The site on this DUF4219 domain-containing protein from Acer posed a mixed chemical problem. A helix exposed small and branched hydrophobic side chains beside an aspartate, while the neighbouring loops offered amides, a hydroxyl and backbone groups. A binder had to cover the nonpolar surface without leaving those polar groups stripped of water and unpaired.

Target sequence: MSGNGGNGGGHEGASSTRPPLLTGLNYSQWKGKMESYICQIHDRAWMAVEDGYDLPMMTPASGGEDVLKPKAQWNAQEFEASKWNRKAMHAIMCAMDENQYKLIQNTQIAKVAWDILQVAHEGTEVVKESKLQVLLNSI

Starting binder, a 116-residue nanobody (VHH): EVQLVESGGGLVQAGGSLRLSCAASGSISSAQQVGWYRQAPGKQRVVVASINIDGIIVYSNSVKGRFTISRDNAKNTVYLQMNSLKPEDTAVYYCWLVSALQRSYWGQGTQVTVSS

This is the structural model for those sequences.
């Protein structure tokens, strides 16, 4: 008689095991949770979001314009910075639906992704909901 | 290395229009992002509008319906048409580009001042 409830398990620690999911309707909540999630991965991953990241460059032995430094020539610091940007970017990309992913799918720089998502979603949830509802109700 | 030079800023009355241009020294057709940031007095620099390589455009909510970003890939130029200008649009406007090598480049900025 007891215990048939089917409070089938909630997910453990969404902020510790999975990133939050960005939809078109929840950016304000997603942003705070995502910042916390990335910080829990590592402070340096969050620093990549805040401060940005640039791929290593070198001046060719022949002189001239700087070019991308081959990974075979990267030092330990360059690998480390690349790692933290990559982890931050991966976390962001895993934290969104397909429509949101299209906004940033071509960037590899976590700060660029973060800034684009902020501008696309900055505003009240009511305003964004009304815009979405109009699109769903028209045509 | 990409150099960006903005032009078209100035003083305009509220309700007026301006068109900003940004000439790039290299190809913008391969850029991952091109766009505009602005920095109002005492504020942080924020995105106003951008176009990605797939042609997807985003606008800040504060400028939607009033500003239009566009580009001319043959001229390596990005534009920002600003209509129905408000005093709160007063800022330095920066052209911005993320190259195919994933590096950010910035112009020197052009002042836009909207008087009431």
């Amino acid at each position: 008689m007891s215990g048939n409830g089917g409070n089938g398990g909630g997910h453990e620690g969404a902020s510790s095991t999975r990133p939050p999911l960005l939809t078109g309707l929840n950016y304000s909540q997603w942003k705070g949770k995502m910042e916390s999630y990335i910080c829990q991965i590592h402070d340096r991953a969050w620093m990549a979001v805040e401060d940005g990241y640039d791929l290593p460059m070198m001046t060719p032995a022949s002189g001239g314009e700087d070019v991308l430094k081959p990974k075979a020539q990267w030092n330990a610091q360059e690998f480390e910075a690349s790692k933290w940007n990559r982890k931050a970017m991966h976390a962001i990309m895993c934290a969104m639906d397909e429509n949101q992913y299209k906004l940033i799918q071509n960037t590899q720089i976590a700060k660029v992704a973060w800034d684009i998502l902020q501008v696309a979603h900055e505003g009240t949830e009511v305003v964004k909901e009304s815009k979405l509802q109009v699109l769903l109700n028209s045509i | 290395e990409v150099q960006l030079v903005e032009s078209g800023g100035g003083l305009v009355q509220a309700g007026g229009s301006l068109r900003l241009s940004c000439a790039a020294s290299g190809s913008i057709s391969s850029a991952q992002q091109v766009g505009w940031y602005r920095q109002a007095p005492g504020k942080q620099r924020v995105v106003v509008a951008s176009i990605n390589i797939d042609g997807i455009i985003v606008y800040s909510n504060s400028v939607k319906g009033r500003f239009t970003i566009s580009r001319d890939n043959a001229k390596n130029t990005v534009y920002l048409q600003m209509n129905s200008l408000k005093p709160e649009d007063t800022a330095v406007y920066y052209c911005w580009l993320v190259s195919a090598l994933q590096r950010s480049y910035w112009g020197q900025g052009t002042q836009v001042t909207v008087s009431s």

All structures were computed, and each mutation's effect was inferred from the predicted interface rather than measured. Residues are numbered sequentially along each chain, not by an antibody scheme. Each variant was compared with the parent sequence, the best design up to that point.

## Variant 1: D54S

In the binder's CDR2, D54 formed hydrogen bonds to target Q105 and N106. As far as predicted binding went, D54S was neutral, and the parent sequence stayed. The serine made no lasting contact with the target, which suggested that the aspartate's bonds brought little net benefit, perhaps because water could replace them.

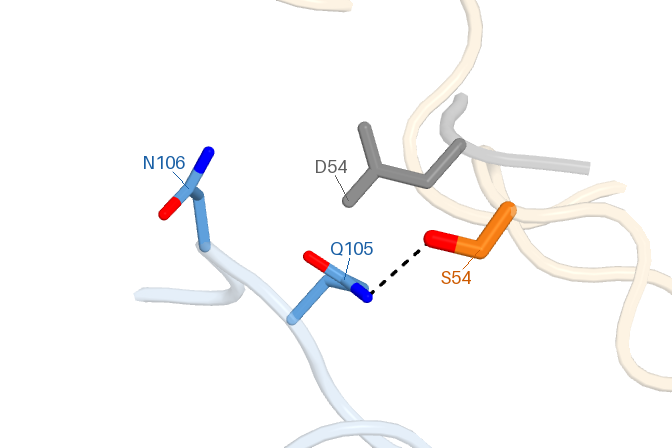
D54S beside target Q105 and N106, with the old side chain in gray, the new one in orange and target residues in blue. Dashes in these pictures mark polar contacts in a single prediction; the text goes by what most predictions agree on, which may be fewer bonds.

## Variant 2: Q102E

Q102, in CDR3, hydrogen-bonded to target T107 and the backbone of N106 and Q108, and lay against T107, Q108 and I109. The Q102E variant was predicted to bind worse and was dropped. Glutamate kept only the backbone bond and packing at Q108. It has nearly the shape of glutamine, but its charged side chain cannot donate a hydrogen bond, which probably left it less suited to this loop.

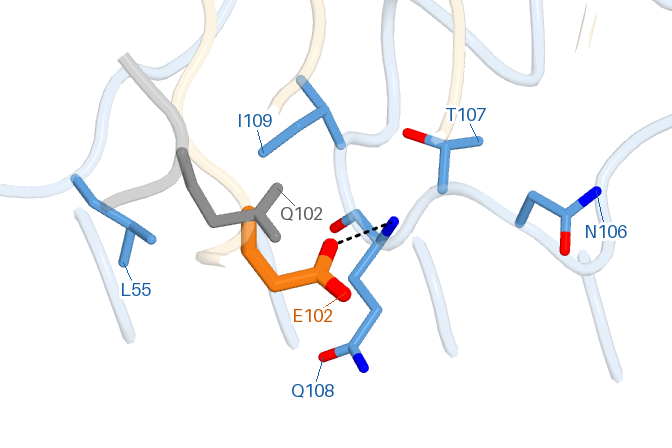
Q102E with target L55 and the loop from N106 to I109.

## Variant 3: Q102Y

Q102Y put an aromatic ring in place of the same glutamine, removing the amide that bonded to the target loop. The result was modelled as a looser binder than the parent sequence and was set aside. No reliable pose emerged, so the contacts could not explain the loss, though a bulky ring seemed unlikely to reproduce the amide's bonding geometry.

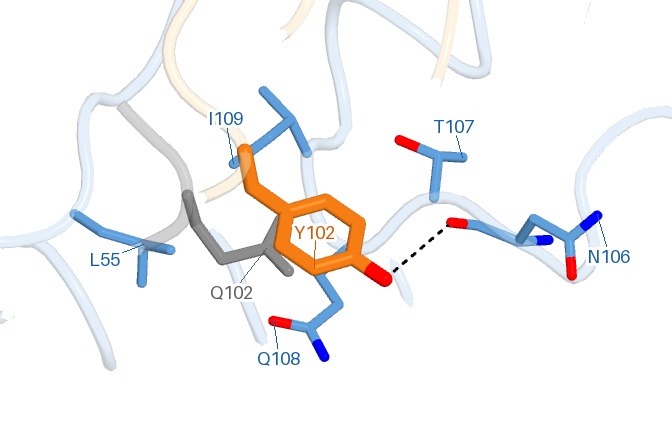
Q102Y with target L55, N106, T107, Q108 and I109.

## Variant 4: S50G/R103L

S50 in CDR2 grazed target I116, and R103 in CDR3 rested on target M57. In the prediction, the S50G/R103L form performed far worse than the parent sequence, and it was discarded. Its placement on the target was uncertain. Glycine may have loosened CDR2, or leucine may have lacked the arginine's reach and polarity, but the two effects could not be separated.

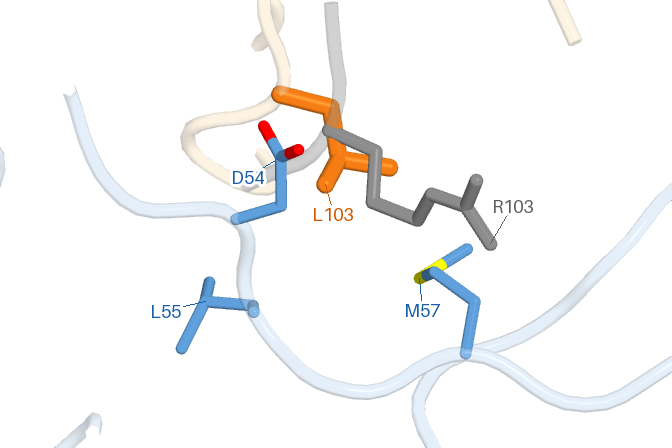
R103L with target D54, L55 and M57.

## Variant 5: I56S/S104Q

I56 in CDR2 leaned on target K102, while S104 in CDR3 made only glancing contact with target D54 and V112. When I56S/S104Q was introduced, predicted binding weakened greatly, and neither mutation was kept. The complex could not be modelled with confidence. Lost packing against the lysine's aliphatic stem and crowding by the larger glutamine were both possible causes.

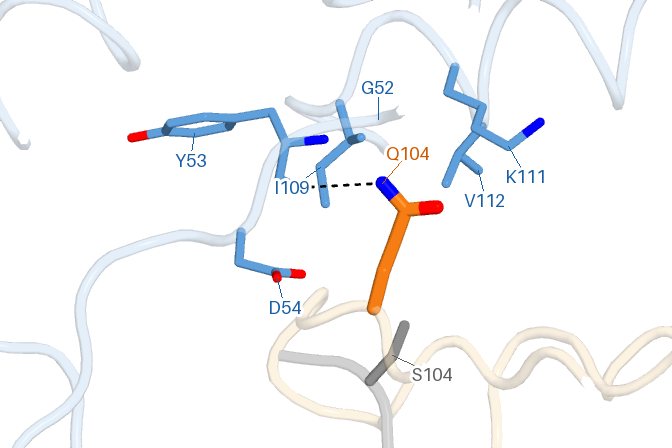
S104Q with nearby target residues, including Y53, D54, I109 and V112.

## Variant 6: N52V/D54E/I56N/R103G

In CDR2, N52 brushed target K102, L103 and N106, binder D54 bonded to target Q105 and N106, and I56 met target K102. In CDR3, R103 touched target M57. The binder carrying N52V/D54E/I56N/R103G was predicted to underperform the parent sequence by a wide margin and was rejected. With four simultaneous changes and no dependable pose, the loss could not be assigned to any one of them.

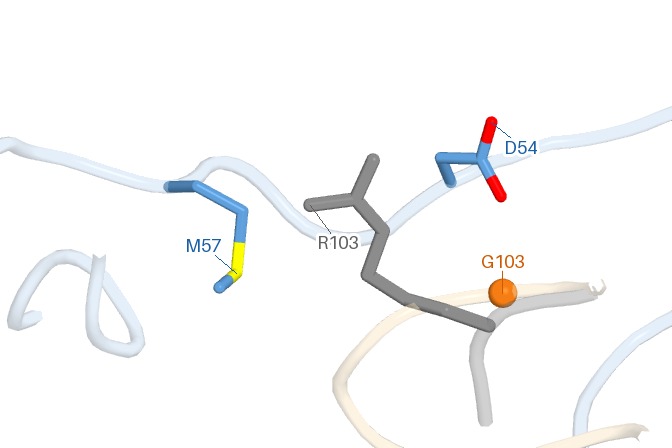
R103G, laid onto the earlier design's pose, with target D54 and M57.

## Variant 7: Y59A

Y59, in CDR2, only skimmed target V119 despite its size. For predicted binding, Y59A was beneficial, and it entered the parent sequence. Alanine made faint contact with target V119 and G123, too little to explain the gain. Removing the ring may have let the neighbouring binder residues settle more closely onto the helix.

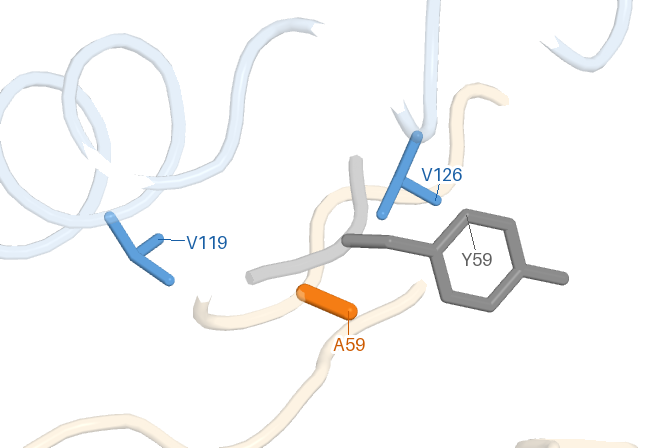
Y59A with target V119 and V126.

## Variant 8: V58I/R103Y

V58 in CDR2 now sat against I116, V119 and A120 of the target helix, and binder R103 still lay on target M57. The V58I/R103Y variant was expected to bind far worse and was dropped. It gave no trustworthy pose. Isoleucine's extra carbon might have overfilled a snug contact, but the tyrosine could equally have been responsible.

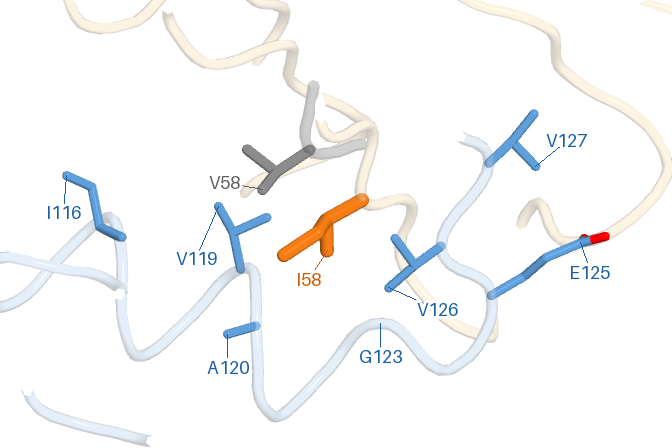
V58I with target I116, V119, A120 and residues just beyond them.

## Variant 9: Q32K/L101V

Q32 in CDR1 packed against target N106, and L101 in CDR3 against target L68. Q32K/L101V gave a tighter predicted binder than the parent sequence, and both mutations were carried forward. Each new residue kept its predecessor's partner, but the pose shifted, and binder Q33 and W96 lost their packing on target I116. These contacts did not account for the improvement, and neither mutation could be credited alone.

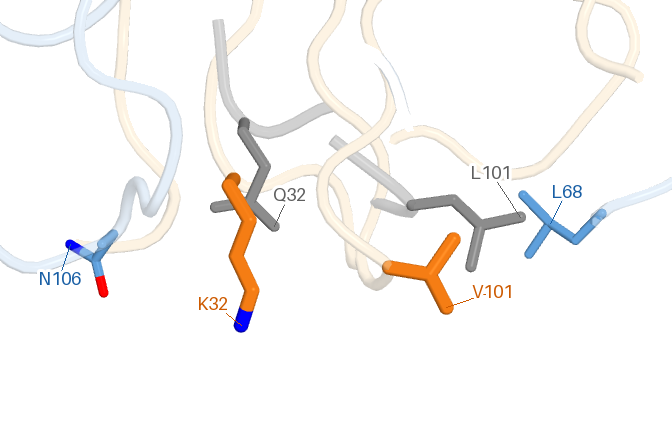
L101V and Q32K with target L68 and N106.

## Variant 10: V58T

V58T exchanged a methyl group for a hydroxyl on the valine that covered target I116, V119 and A120. Against the target, this form was computed to perform far worse than the parent sequence, so valine stayed. Threonine still reached I116 and A120 but lost V119, while framework N61 gained contact with target G123. Since the two side chains are similar in shape, the likely cost was placing a polar group against a hydrophobic patch.

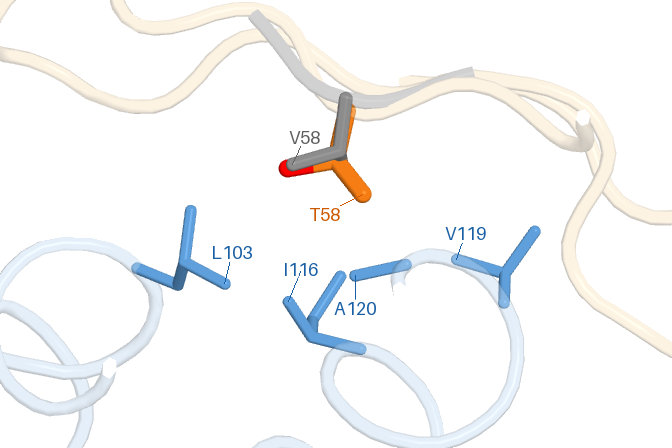
V58T with target L103, I116, V119 and A120.

## Variant 11: D54L/V98I/Q102T/R103W

Binder D54 bonded to target Q105 and N106. In CDR3, V98 touched target I109, Q102 held the backbone of target N106 and Q108, and R103 now lay along target D54 and M57 while bonding to the L55 backbone. With D54L/V98I/Q102T/R103W introduced, modelled binding weakened sharply, and the set was discarded.

The pose moved. Leucine rested on target Q105, isoleucine on I109 and V112, and tryptophan on L55, L68, Q108 and I109, while binder Q33 gained a bond to target T107. The new threonine had no stable partner. The added nonpolar contact apparently did not make up for the lost hydrogen bonds to the target backbone.

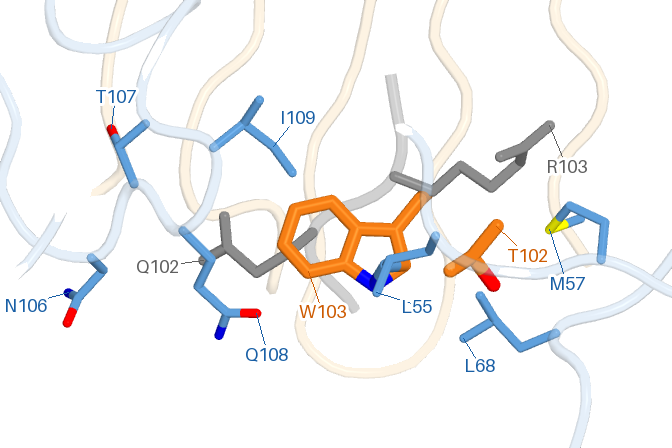
R103W and Q102T with target L55, M57, L68 and the loop from N106 to I109.

## Variant 12: R103Q

R103Q changed only the CDR3 arginine, which contacted target D54, M57 and the L55 backbone. The binder carrying it outperformed the parent sequence in predicted binding and replaced it. Glutamine gave up M57 but kept the backbone bond, packed against target D54 and L55, and added a hydrogen bond to that aspartate. The shorter amide probably fitted this loop better, even without a positive charge to offer the acidic residue.

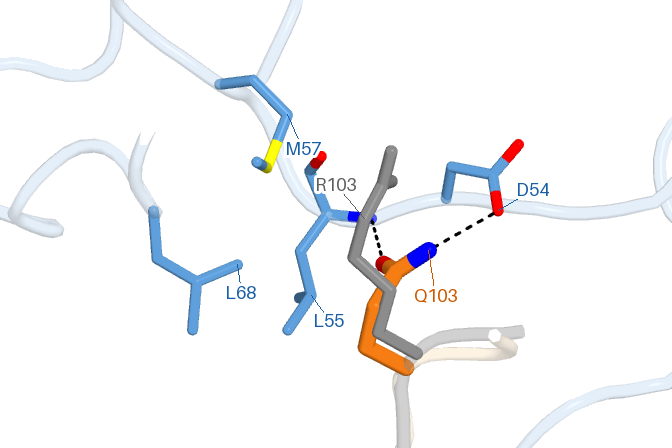
R103Q with target D54, L55, M57 and L68.

## Variant 13: S50N/I56V/V58T/A59P

All four positions lay in CDR2. S50 and A59 lightly touched target I116 and V119 respectively, I56 met target K102, and V58 covered the hydrophobic helix patch. For predicted binding, S50N/I56V/V58T/A59P was strongly detrimental, and the parent sequence stood. No clear pose was obtained. V58T had been costly alone and may have sufficed here, although proline could also have distorted the strand.

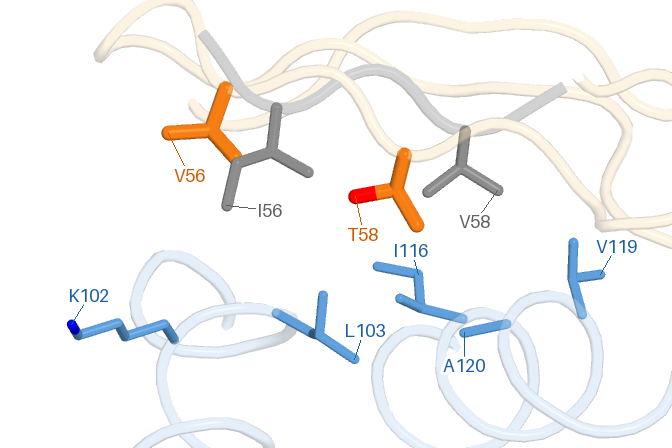
V58T and I56V with target K102, L103, I116, V119 and A120.

## Variant 14: Q33W/S50A/G55S/A100P

Q33 in CDR1 had marginal contact with target L103, V112 and I116, and S50 with target I116. G55 in CDR2 and A100 in CDR3 had no consistent partner. The Q33W/S50A/G55S/A100P variant was predicted to bind better and was kept.

Tryptophan packed against target I116 and hydrogen-bonded to T107. Alanine still only grazed I116, and the serine and proline made no steady contact. Framework Y37 gained packing on target D115, binder E1 no longer sat near the like-charged target E65, and binder K32 and N52 lost their packing and hydrogen bond, respectively, with target N106. The indole, a nonpolar ring with a hydrogen-bond donor, was a plausible contributor but was never tested alone.

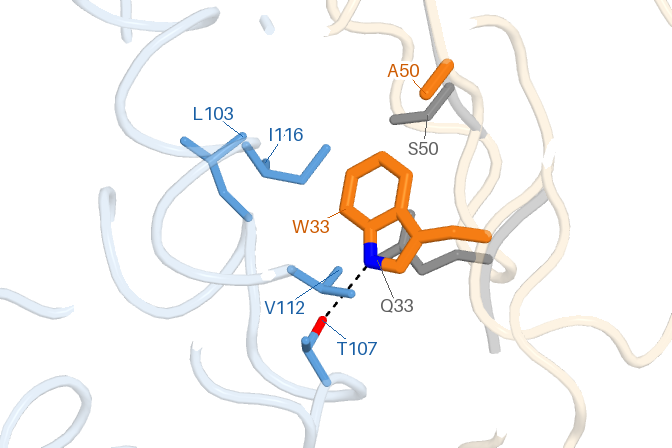
Q33W and S50A with target L103, T107, V112 and I116.

## Variant 15: W33M/A50L/A59V/Q103I

Binder W33 bridged target T107 and I116, A50 and A59 skimmed target I116 and V119, and Q103 bonded to target D54 and the L55 backbone. W33M/A50L/A59V/Q103I produced a far looser predicted binder than the parent sequence and was not retained. Methionine touched target N106 and I116, leucine met I116, valine brushed V119, and isoleucine lay on L68. The hydrogen bonds from binder positions 33 and 103 were gone, and V58 lost target I116. Either the missing bonds or crowding at the helix could have caused the decline.

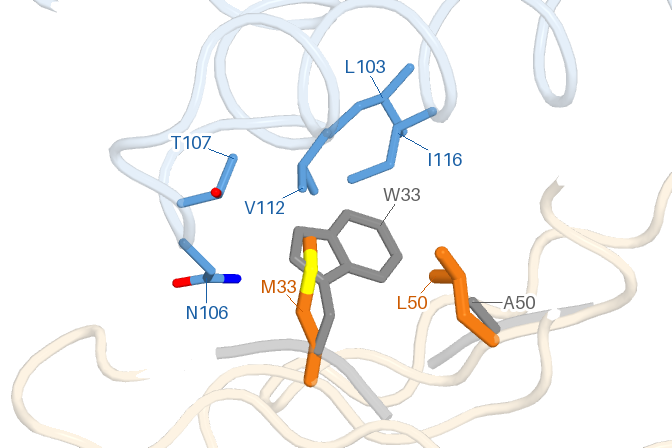
W33M and A50L with target L103, N106, T107, V112 and I116.

## The best design and what the target favored

The best design was variant 14, carrying Q32K/Q33W/S50A/G55S/Y59A/A100P/L101V/R103Q. It was predicted to bind far better than the starting nanobody, with a confidently modelled interface.

Final sequence: EVQLVESGGGLVQAGGSLRLSCAASGSISSAKWVGWYRQAPGKQRVVVAAINIDSIIVASNSVKGRFTISRDNAKNTVYLQMNSLKPEDTAVYYCWLVSPVQQSYWGQGTQVTVSS

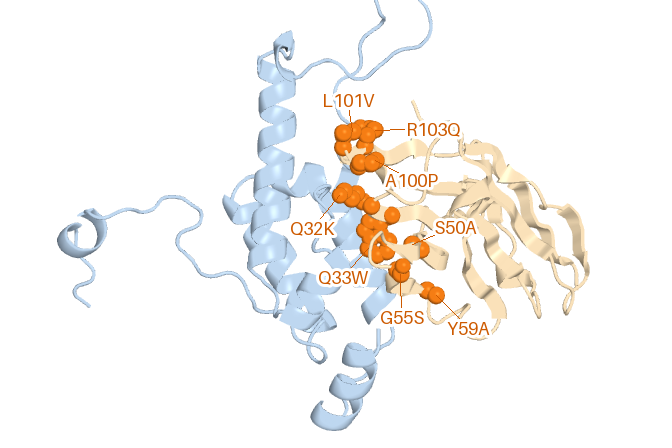
The final complex, with the target in pale blue, the binder in pale orange and the side chains that differ from the start as orange spheres.

On the target helix, the predictions favored nonpolar cover. Binder V58 lay on target I116 and V119, W96 on V112, and framework V47 on D115 and V119, while framework Y37 hydrogen-bonded to D115. Binder W33 linked the helix to the adjacent loop through target I116 and T107.

At the target loops, the predictions favored neutral amides: binder Q102 for the backbone of N106 and Q108, and binder Q103 for target D54 and the L55 backbone. Binder I53 and D54 also met target N106, though serine served about as well as that aspartate. At binder position 59, alanine was preferred to tyrosine.

The clearest changes to avoid were a polar threonine at binder position 58 and an acid or aromatic ring at 102. Every variant with glycine or a hydrophobic or aromatic residue at 103 was also predicted to bind far worse, although each carried other mutations too.